The target is a DUF6233 domain-containing protein from Streptomyces.

Target sequence: MSESGGISDLDKNRALADWLEWQLHRTRNRIRELEVEERQEQRAHERGQAEQSWKIQPNLSRDTAMLHRGGCSLSPQLGFINREEAIIALNEPDIEACRICHPEKGLRAA

Starting antibody Fv, with each chain numbered sequentially: VH: QVQLKESGPGLVAPSQSLSITCTVSGFHLMFGAIHWVRQPPGKGLEWLGVIHLNGIEQYNSALMSRVSISKDNSKSQVFLKMKSLQTDDTAMYYCARYIRNPKVKGEESLYWGQGTSVTVSS VL: QAVVTQESALTTSPGETVTLTCRSSTGAVTKDSDANWVQEKPDHLFTGLIGGTSNRFPGVPARFSGSLIGDKAALTITGAQTEDEAIYFCALRYNGPWVFGGGTKLTVL

A model of the two together, with the target as the first chain:
Amino acid sequence: MSESGGISDLDKNRALADWLEWQLHRTRNRIRELEVEERQEQRAHERGQAEQSWKIQPNLSRDTAMLHRGGCSLSPQLGFINREEAIIALNEPDIEACRICHPEKGLRAA
Amino acid sequence: QVQLKESGPGLVAPSQSLSITCTVSGFHLMFGAIHWVRQPPGKGLEWLGVIHLNGIEQYNSALMSRVSISKDNSKSQVFLKMKSLQTDDTAMYYCARYIRNPKVKGEESLYWGQGTSVTVSS
Amino acid sequence: QAVVTQESALTTSPGETVTLTCRSSTGAVTKDSDANWVQEKPDHLFTGLIGGTSNRFPGVPARFSGSLIGDKAALTITGAQTEDEAIYFCALRYNGPWVFGGGTKLTVL
């Protein structure tokens, strides 16, 4: 499907496809930029909240759990508890304190 | 001391739903996992599921479409619910707390409830 | 779906040593399987014996011991007594969920 001396319908559709690919690439790059920005904003919010709380990370394969400071990077950003709950957790036999973030320091029973 | 006590309906008609309550004491339910187990008459034990301290649930894959576990930490109660009952769901039903102390090597405990009988019959 | 297999019945005599085994259909039993042993006596009297493969629960007589033997979990009763006549269940953990074996009826003559 080719023509001498002119631009064929095949060539026109190839040029359109190239332009659409270029536009798609631009849009995907913009989406990646926006996703990075959104993750950074979410992390900043979670960090501010986490510095004022504690987390319980269960080990679902063993029926145990680990207590972390709210800002500890070793555990997910879920299972947040307040100071009173953290004190109770430290007294439970199947909960241990994270050896990296040391959540027990500053948690004294009244 | 850890104690668990089941309370259920006793007799249930086929196709209806079952609700059993496990009332616990001697530990803070917010920080304890509770397992459910049953034993049909003349048969062995069948693990039904667990609710973990943070509320995450795991179930026996053969029953998970019909079984749900929930809890109320403030009332120290764990609930087992099972729908679409049939006569082969007749069993003793137990809740249990399994404790593993990661701070002391080899320190483990297992506490069973007394069980509650459920009969599914017309 | 995992199947946990135990001997259906074993017979021993007072003073003898008997070993019950617990096998997984999915492969070797390991420490991560958290093998548990539970005793059933009449009328639905359940007593936990062993957790974490080898850890006796408080109050369990020292004649009960748990181990791994080859690819299986094992419950050994050293010096069986007549009151040990019971049904013994093992349970294995599969990265969270548990599966019970069918139980071993131990007769002590």
């Amino acid at each position: 499907m080719s023509e001498s001396g002119g631009i064929s319908d095949l060539d026109k559709n190839r040029a359109l496809a190239d332009w659409l690919e270029w536009q798609l690439h631009r849009t995907r790059n913009r989406i990646r930029e926006l996703e990075v920005e959104e993750r950074q904003e979410q992390r900043a919010h979670e960090r501010g909240q986490a510095e004022q709380s504690w987390k319980i990370q269960p080990n679902l394969s063993r029926d145990t759990a680990m207590l972390h400071r709210g800002g500890c990077s070793l555990s997910p950003q879920l299972g947040f508890i307040n100071r009173e709950e953290a004190i109770i957790a430290l007294n439970e036999p199947d909960i241990e304190a994270c050896r990296i973030c040391h959540p027990e320091k500053g948690l004294r029973a009244a | 001391q850890v104690q668990l006590k089941e309370s259920g309906p006793g007799l249930v008609a086929p196709s209806q739903s079952l609700s059993i309550t496990c009332t616990v004491s001697g530990f803070h339910l917010m920080f304890g996992a509770i397992h459910w187990v049953r034993q049909p008459p003349g048969k062995g034990l069948e693990w039904l599921g667990v609710i973990h301290l943070n509320g995450i649930e795991q179930y026996n894959s053969a029953l998970m479409s019909r079984v749900s576990i929930s809890k109320d930490n403030s009332k120290s109660q764990v609930f087992l619910k099972m729908k679409s009952l049939q006569t082969d769901d007749t069993a003793m039903y137990y809740c249990a707390r399994y404790i593993r102390n990661p701070k002391v090597k080899g320190e483990e405990s297992l506490y069973w409830g007394q069980g509650t009988s459920v009969t599914v019959s017309s | 779906q995992a199947v946990v297999t135990q001997e259906s019945a074993l017979t021993t005599s007072p003073g003898e040593t008997v070993t019950l085994t617990c096998r997984s259909s999915t492969g070797a039993v390991t420490k991560d399987s958290d093998a548990n042993w539970v005793q059933e006596k009449p009328d639905h009297l359940f007593t936990g014996l062993i957790g974490g493969t080898s850890n006796r629960f408080p109050g369990v007589p020292a004649r009960f011991s748990g181990s791994l033997i080859g690819d299986k979990a094992a419950l050994t009763i050293t010096g069986a007594q007549t009151e040990d006549e019971a049904i013994y269940f093992c349970a294995l953990r599969y990265n969270g969920p548990w599966v019970f074996g069918g139980g071993t009826k131990l007769t002590v003559l």

All structures and outcomes here are computed, not measured, and may not reflect real binding.

The variant combining VH F31Q, VH Y98F and VL D34E is predicted to bind far less strongly than the starting design, which remains the reference. It cannot be placed reliably on the target. VH Tyr98 and VL Asp34 make only marginal contact in the reference, whereas VH Phe31, in CDR-H1, lies against a largely hydrophobic patch including target Ile56, Ile88, Ala89 and Ile95. Polar glutamine probably suits this patch poorly, although its effect is not isolated.

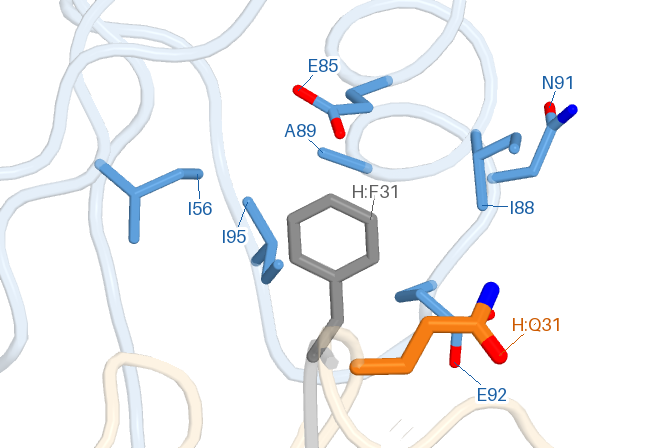
VH F31Q, overlaid on the reference pose near target Ile56, Ile88, Ala89 and Ile95, with the old side chain gray, the new one orange and target residues blue. Throughout, dashed lines are the polar contacts of just the one model drawn; some don't hold up in repeat predictions, and the text doesn't count them.

VH P102V, in CDR-H3, improves predicted engagement and becomes the reference. Valine keeps proline's contacts with target Thr64, Asp94 and Glu96, adds Ile95, and forms a main-chain hydrogen bond with Pro93. Proline lacks the amide hydrogen needed for this bond, which plausibly explains the gain. Alongside it, VH Lys103 exchanges a backbone hydrogen bond to target Pro93 for one to Leu90 and loses contact with Glu96.

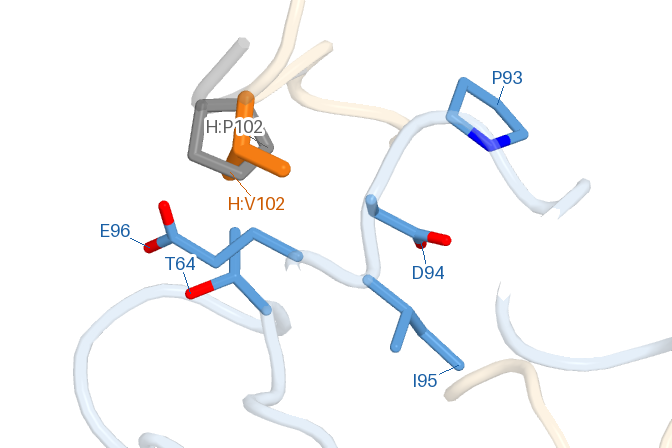
VH P102V with target Thr64 and Pro93 through Glu96.

Following VH Q58W, in CDR-H2, the modelled complex is less stable, and the edit is dropped. Tryptophan rests against target Leu60, which glutamine only grazes, but VH Asn54 loses contact with target Pro58. The bulky ring may unsettle neighboring packing.

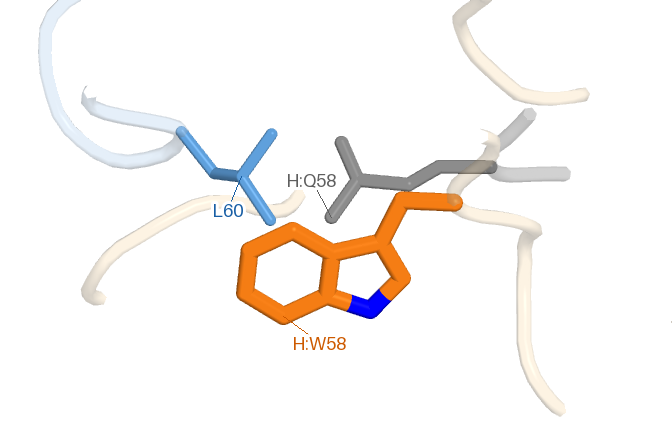
VH Q58W with target Leu60.

The expected effect of VH R100K on binding is neutral, so the reference stands. Lysine gives up arginine's packing against target Thr64, while VL Asn95 gains a hydrogen bond to target Ser61. Both side chains hold a positive charge near target Arg62, so any repulsion presumably persists.

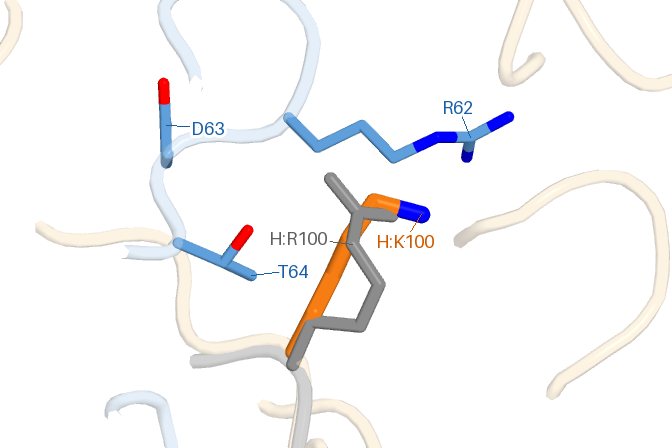
VH R100K with target Arg62, Asp63 and Thr64.

The variant carrying VH H28P, N101W and K103I appears in the prediction to bind much more weakly and is discarded. VH Pro28 retains target Ile88 and adds Glu92, and VH Trp101 meets target Pro93 as asparagine does. Isoleucine, however, cannot reproduce the side-chain hydrogen bonds from VH Lys103 to the backbone of target Leu90 and Glu92. Their loss is a likely contributor.

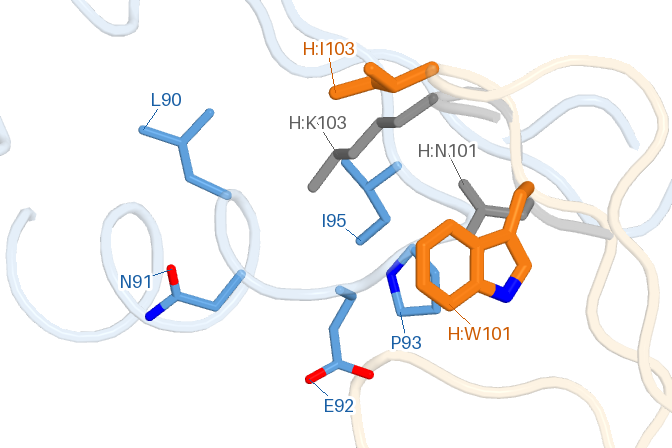
VH K103I and N101W with target Leu90 through Pro93 and Ile95.

VL D34E, in CDR-L1, brings no appreciable change in computed engagement and is not retained. Either acid forms a salt bridge with target Arg62, and VL Asn95 gains a hydrogen bond to target Ser61. This tolerance suggests that D34E alone does not account for the first variant's loss.

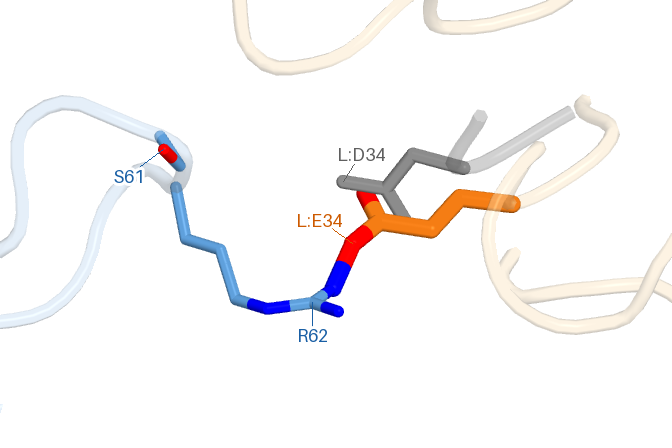
VL D34E with target Ser61 and Arg62.

With VH A33R, R100D and K103Y, the predicted complex is far less stable, and the reference is kept. VH Arg33 hydrogen-bonds to the backbone of target Asn59, Asp63 and Thr64. VH Asp100 forms a salt bridge with target Arg62 but also approaches the like-charged Asp63. VH Tyr103 contacts target Glu96 without lysine's backbone bonds, and VH Val102 loses target Thr64, Asp94 and its Pro93 bond. The weakened CDR-H3 grip may outweigh the new polar contacts.

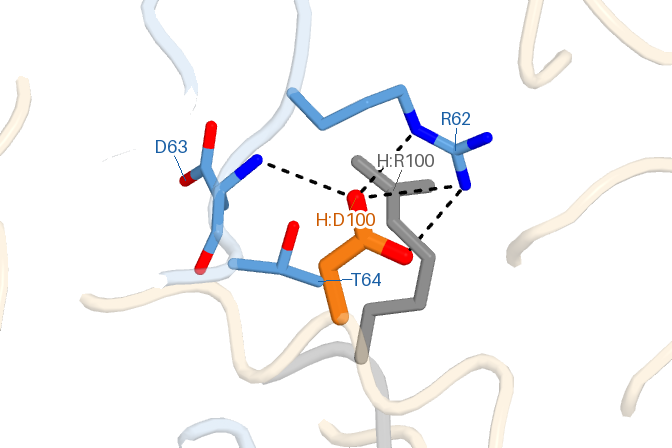
VH R100D with target Arg62, Asp63 and Thr64.

VH L53I, in CDR-H2, has little predicted effect on binding and is not adopted. Leucine touches target Ile56, Pro58 and Ala65, whereas isoleucine keeps only Ile56, suggesting that the other contacts are dispensable.

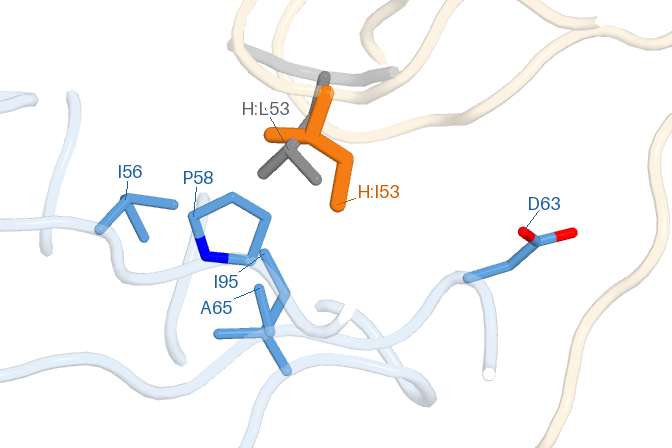
VH L53I with target Ile56, Pro58 and Ala65.

The variant with VH F27Q, VH I56V and VL D34G is expected to bind far less strongly and is set aside. VH position 27 skims target Glu92 either way, the shorter VH Val56 no longer holds target Leu60, and VL Gly34 forfeits the Arg62 salt bridge. VH His35 also loses its hydrogen bond to target Asp63, and VL Arg93 its contacts with Arg62 and the Leu60 backbone. Despite new packing elsewhere, the hold on this target loop seems to loosen, with no single edit clearly responsible.

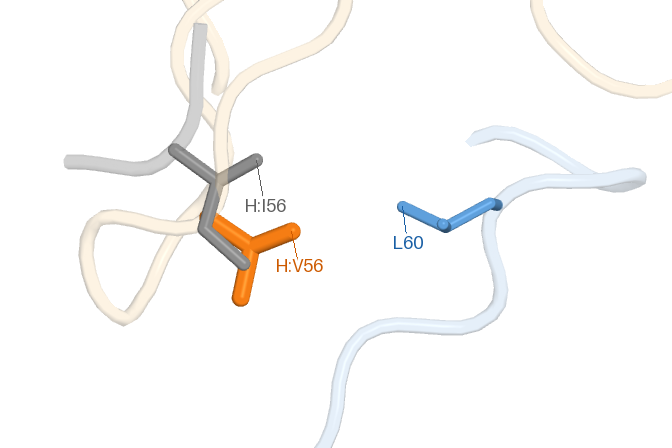
VH I56V with target Leu60.

Together, VH F31L, L53V and R100I improve modelled engagement, and all are carried into the new reference. VH Leu31 keeps the core of the hydrophobic patch while releasing target Ile81 and Glu85, and VH Val53 retains target Ile56 and Pro58. VH Ile100 lies against target Arg62 and Thr64 without arginine's charge. Relief of repulsion could explain the gain, but these edits are not tested separately. The improvement comes despite loss of the salt bridge between VL Asp34 and target Arg62, while VH His35 and His52 add packing and VL Asn95 bonds to target Ser61.

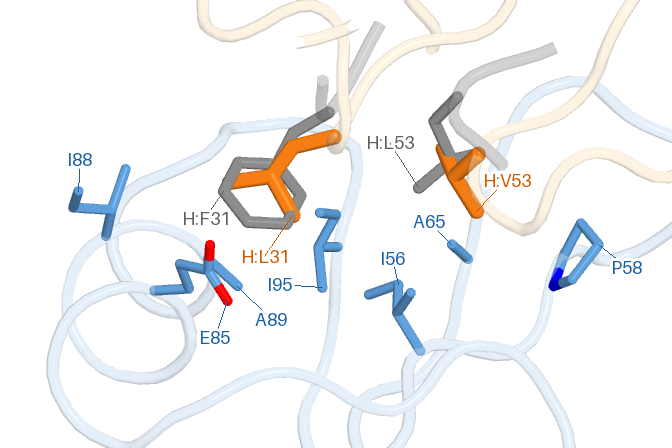
VH F31L and L53V with target Ile56, Pro58, Ile88, Ala89 and Ile95.

After VL G96A, in CDR-L3, the computed complex is about equally stable, and glycine is kept. Both residues merely brush target Leu60 and Ser61. VL Asn95 loses its bond to target Ser61 at no evident cost.

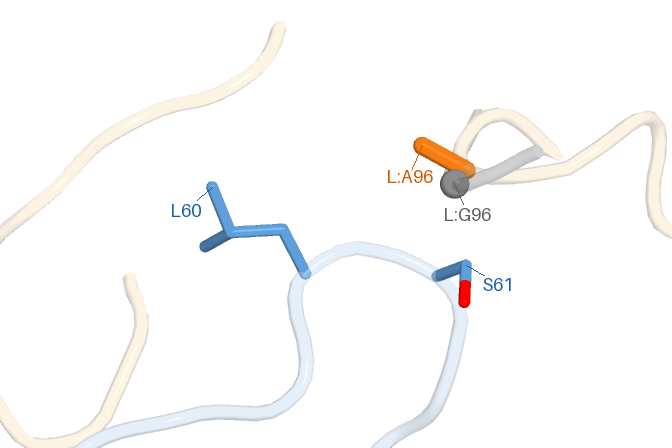
VL G96A with target Leu60 and Ser61.

The predicted effect of VH R97L, VL D34E and VL R93Y is strongly unfavorable, leaving the reference unchanged. No dependable binding pose emerges. In the reference, VH Arg97 pairs with target Asp94, while VL Arg93 pairs with target Asp63 and bonds to the Ser61 backbone. Neither replacement can form a salt bridge. Since D34E is tolerated earlier, the arginine losses are the likelier cause.

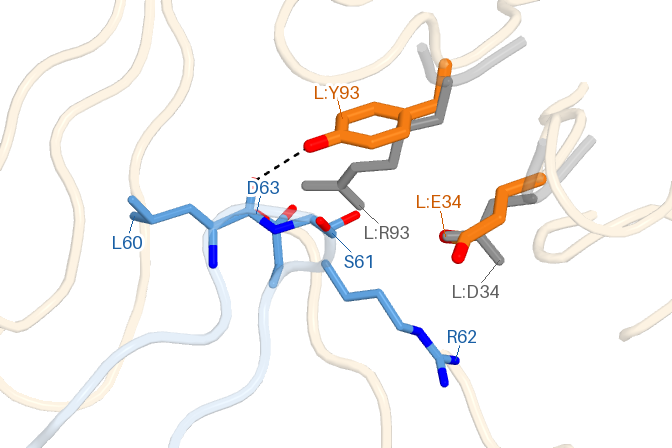
VL R93Y and D34E with target Leu60 through Asp63.

The variant bearing VH Y98L, VH K103S and VL N95S binds much more weakly in the prediction and is not pursued. VH Leu98 retreats from target Asp63, and VL Ser95 lacks asparagine's bond to target Ser61. VH Ser103 makes no lasting contact, and VH Val102 loses target Ile95. Serine is polar but probably too short to reach the backbone that lysine engages.

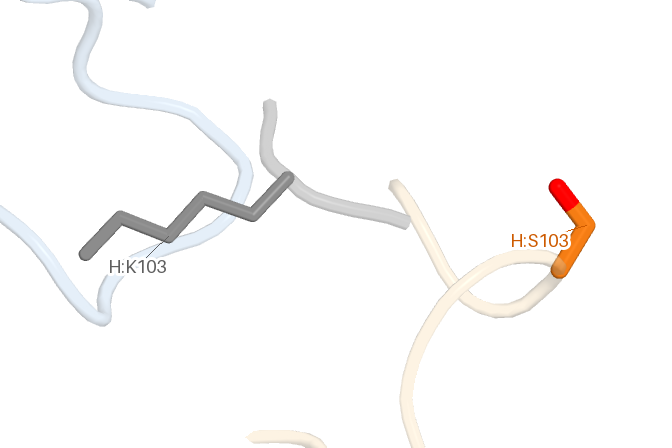
VH K103S, with the reference binder overlaid on the new pose and no target residue near enough to draw.

VH L31I, Y98M and K103F cause a large loss of expected engagement and are dropped. VH Ile31 loses target Ile56 and Ile88, perhaps because it branches closer to the backbone than leucine. VH Met98 scarcely reaches target Asp63, VH Phe103 has no persistent partner, and VH Val102 again loses target Ile95. Both the hydrophobic patch and the backbone bonds suffer, and either could contribute.

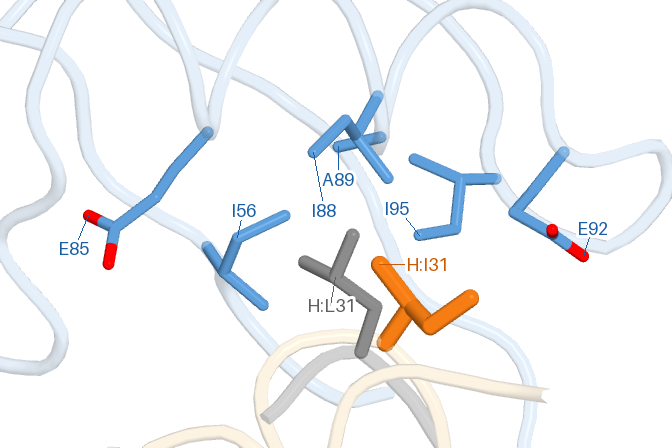
VH L31I with target Ile56, Ile88, Ala89 and Ile95.

Following VH R97K, VH Y98F and VL D34N, the modelled complex is about as stable as before, so the reference stays. VH Lys97 preserves the salt bridge to target Asp94, suggesting that positive charge matters more here than arginine's shape. VH Phe98 only grazes target Asp63, VL Asn34 remains peripheral, and VH Ile99 loses target Pro93, while VH Gln58 and VL Arg93 gain contacts with target Leu60.

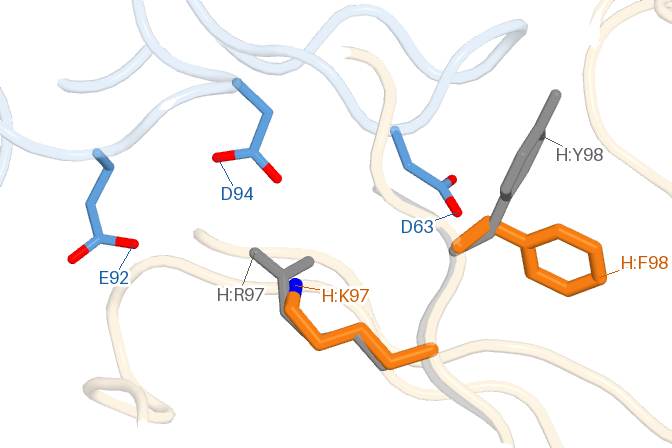
VH R97K and Y98F with target Asp63, Glu92 and Asp94.

The best design carries VH F31L, L53V, R100I and P102V. It is predicted to bind far better than the starting design, with moderate confidence in the interface.

Final sequence: VH: QVQLKESGPGLVAPSQSLSITCTVSGFHLMLGAIHWVRQPPGKGLEWLGVIHVNGIEQYNSALMSRVSISKDNSKSQVFLKMKSLQTDDTAMYYCARYIINVKVKGEESLYWGQGTSVTVSS VL: QAVVTQESALTTSPGETVTLTCRSSTGAVTKDSDANWVQEKPDHLFTGLIGGTSNRFPGVPARFSGSLIGDKAALTITGAQTEDEAIYFCALRYNGPWVFGGGTKLTVL

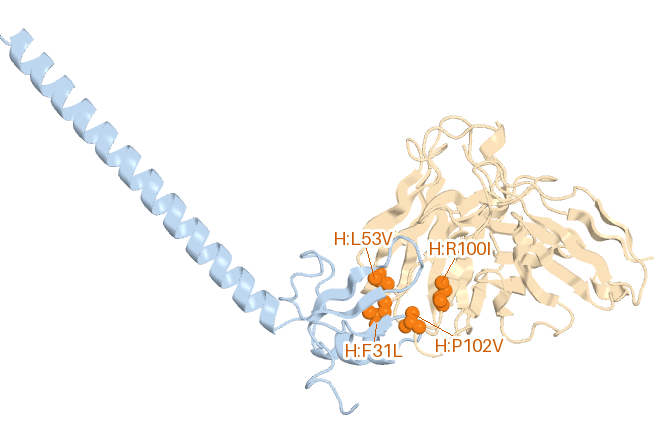
The final complex, with the target pale blue, the binder pale orange and side chains differing from the start as orange spheres.

The predictions favor a hydrophobic side chain, leucine or phenylalanine, at VH 31 against target Ile56, Ile88, Ala89 and Ile95, with an aliphatic residue at VH 53. In CDR-H3, they favor valine over proline at VH 102, allowing a main-chain bond to target Pro93, and lysine at VH 103 to reach the backbone of target Leu90 and Glu92. Every variant replacing that lysine fares far worse, although each also carries other edits. Uncharged isoleucine at VH 100 appears to suit target Arg62 and Thr64.

Positive charges at VH 97 and VL 93 are favored opposite target Asp94 and Asp63, while VH His35 and VH Ile56 help hold the target loop spanning Leu60 to Asp63. VL 34 and 96 tolerate conservative changes. The predictions argue against tryptophan at VH 58 and, less directly, against glutamine at VH 31, removal of those paired charges, or new contacts gained at the expense of the CDR-H3 backbone bonds.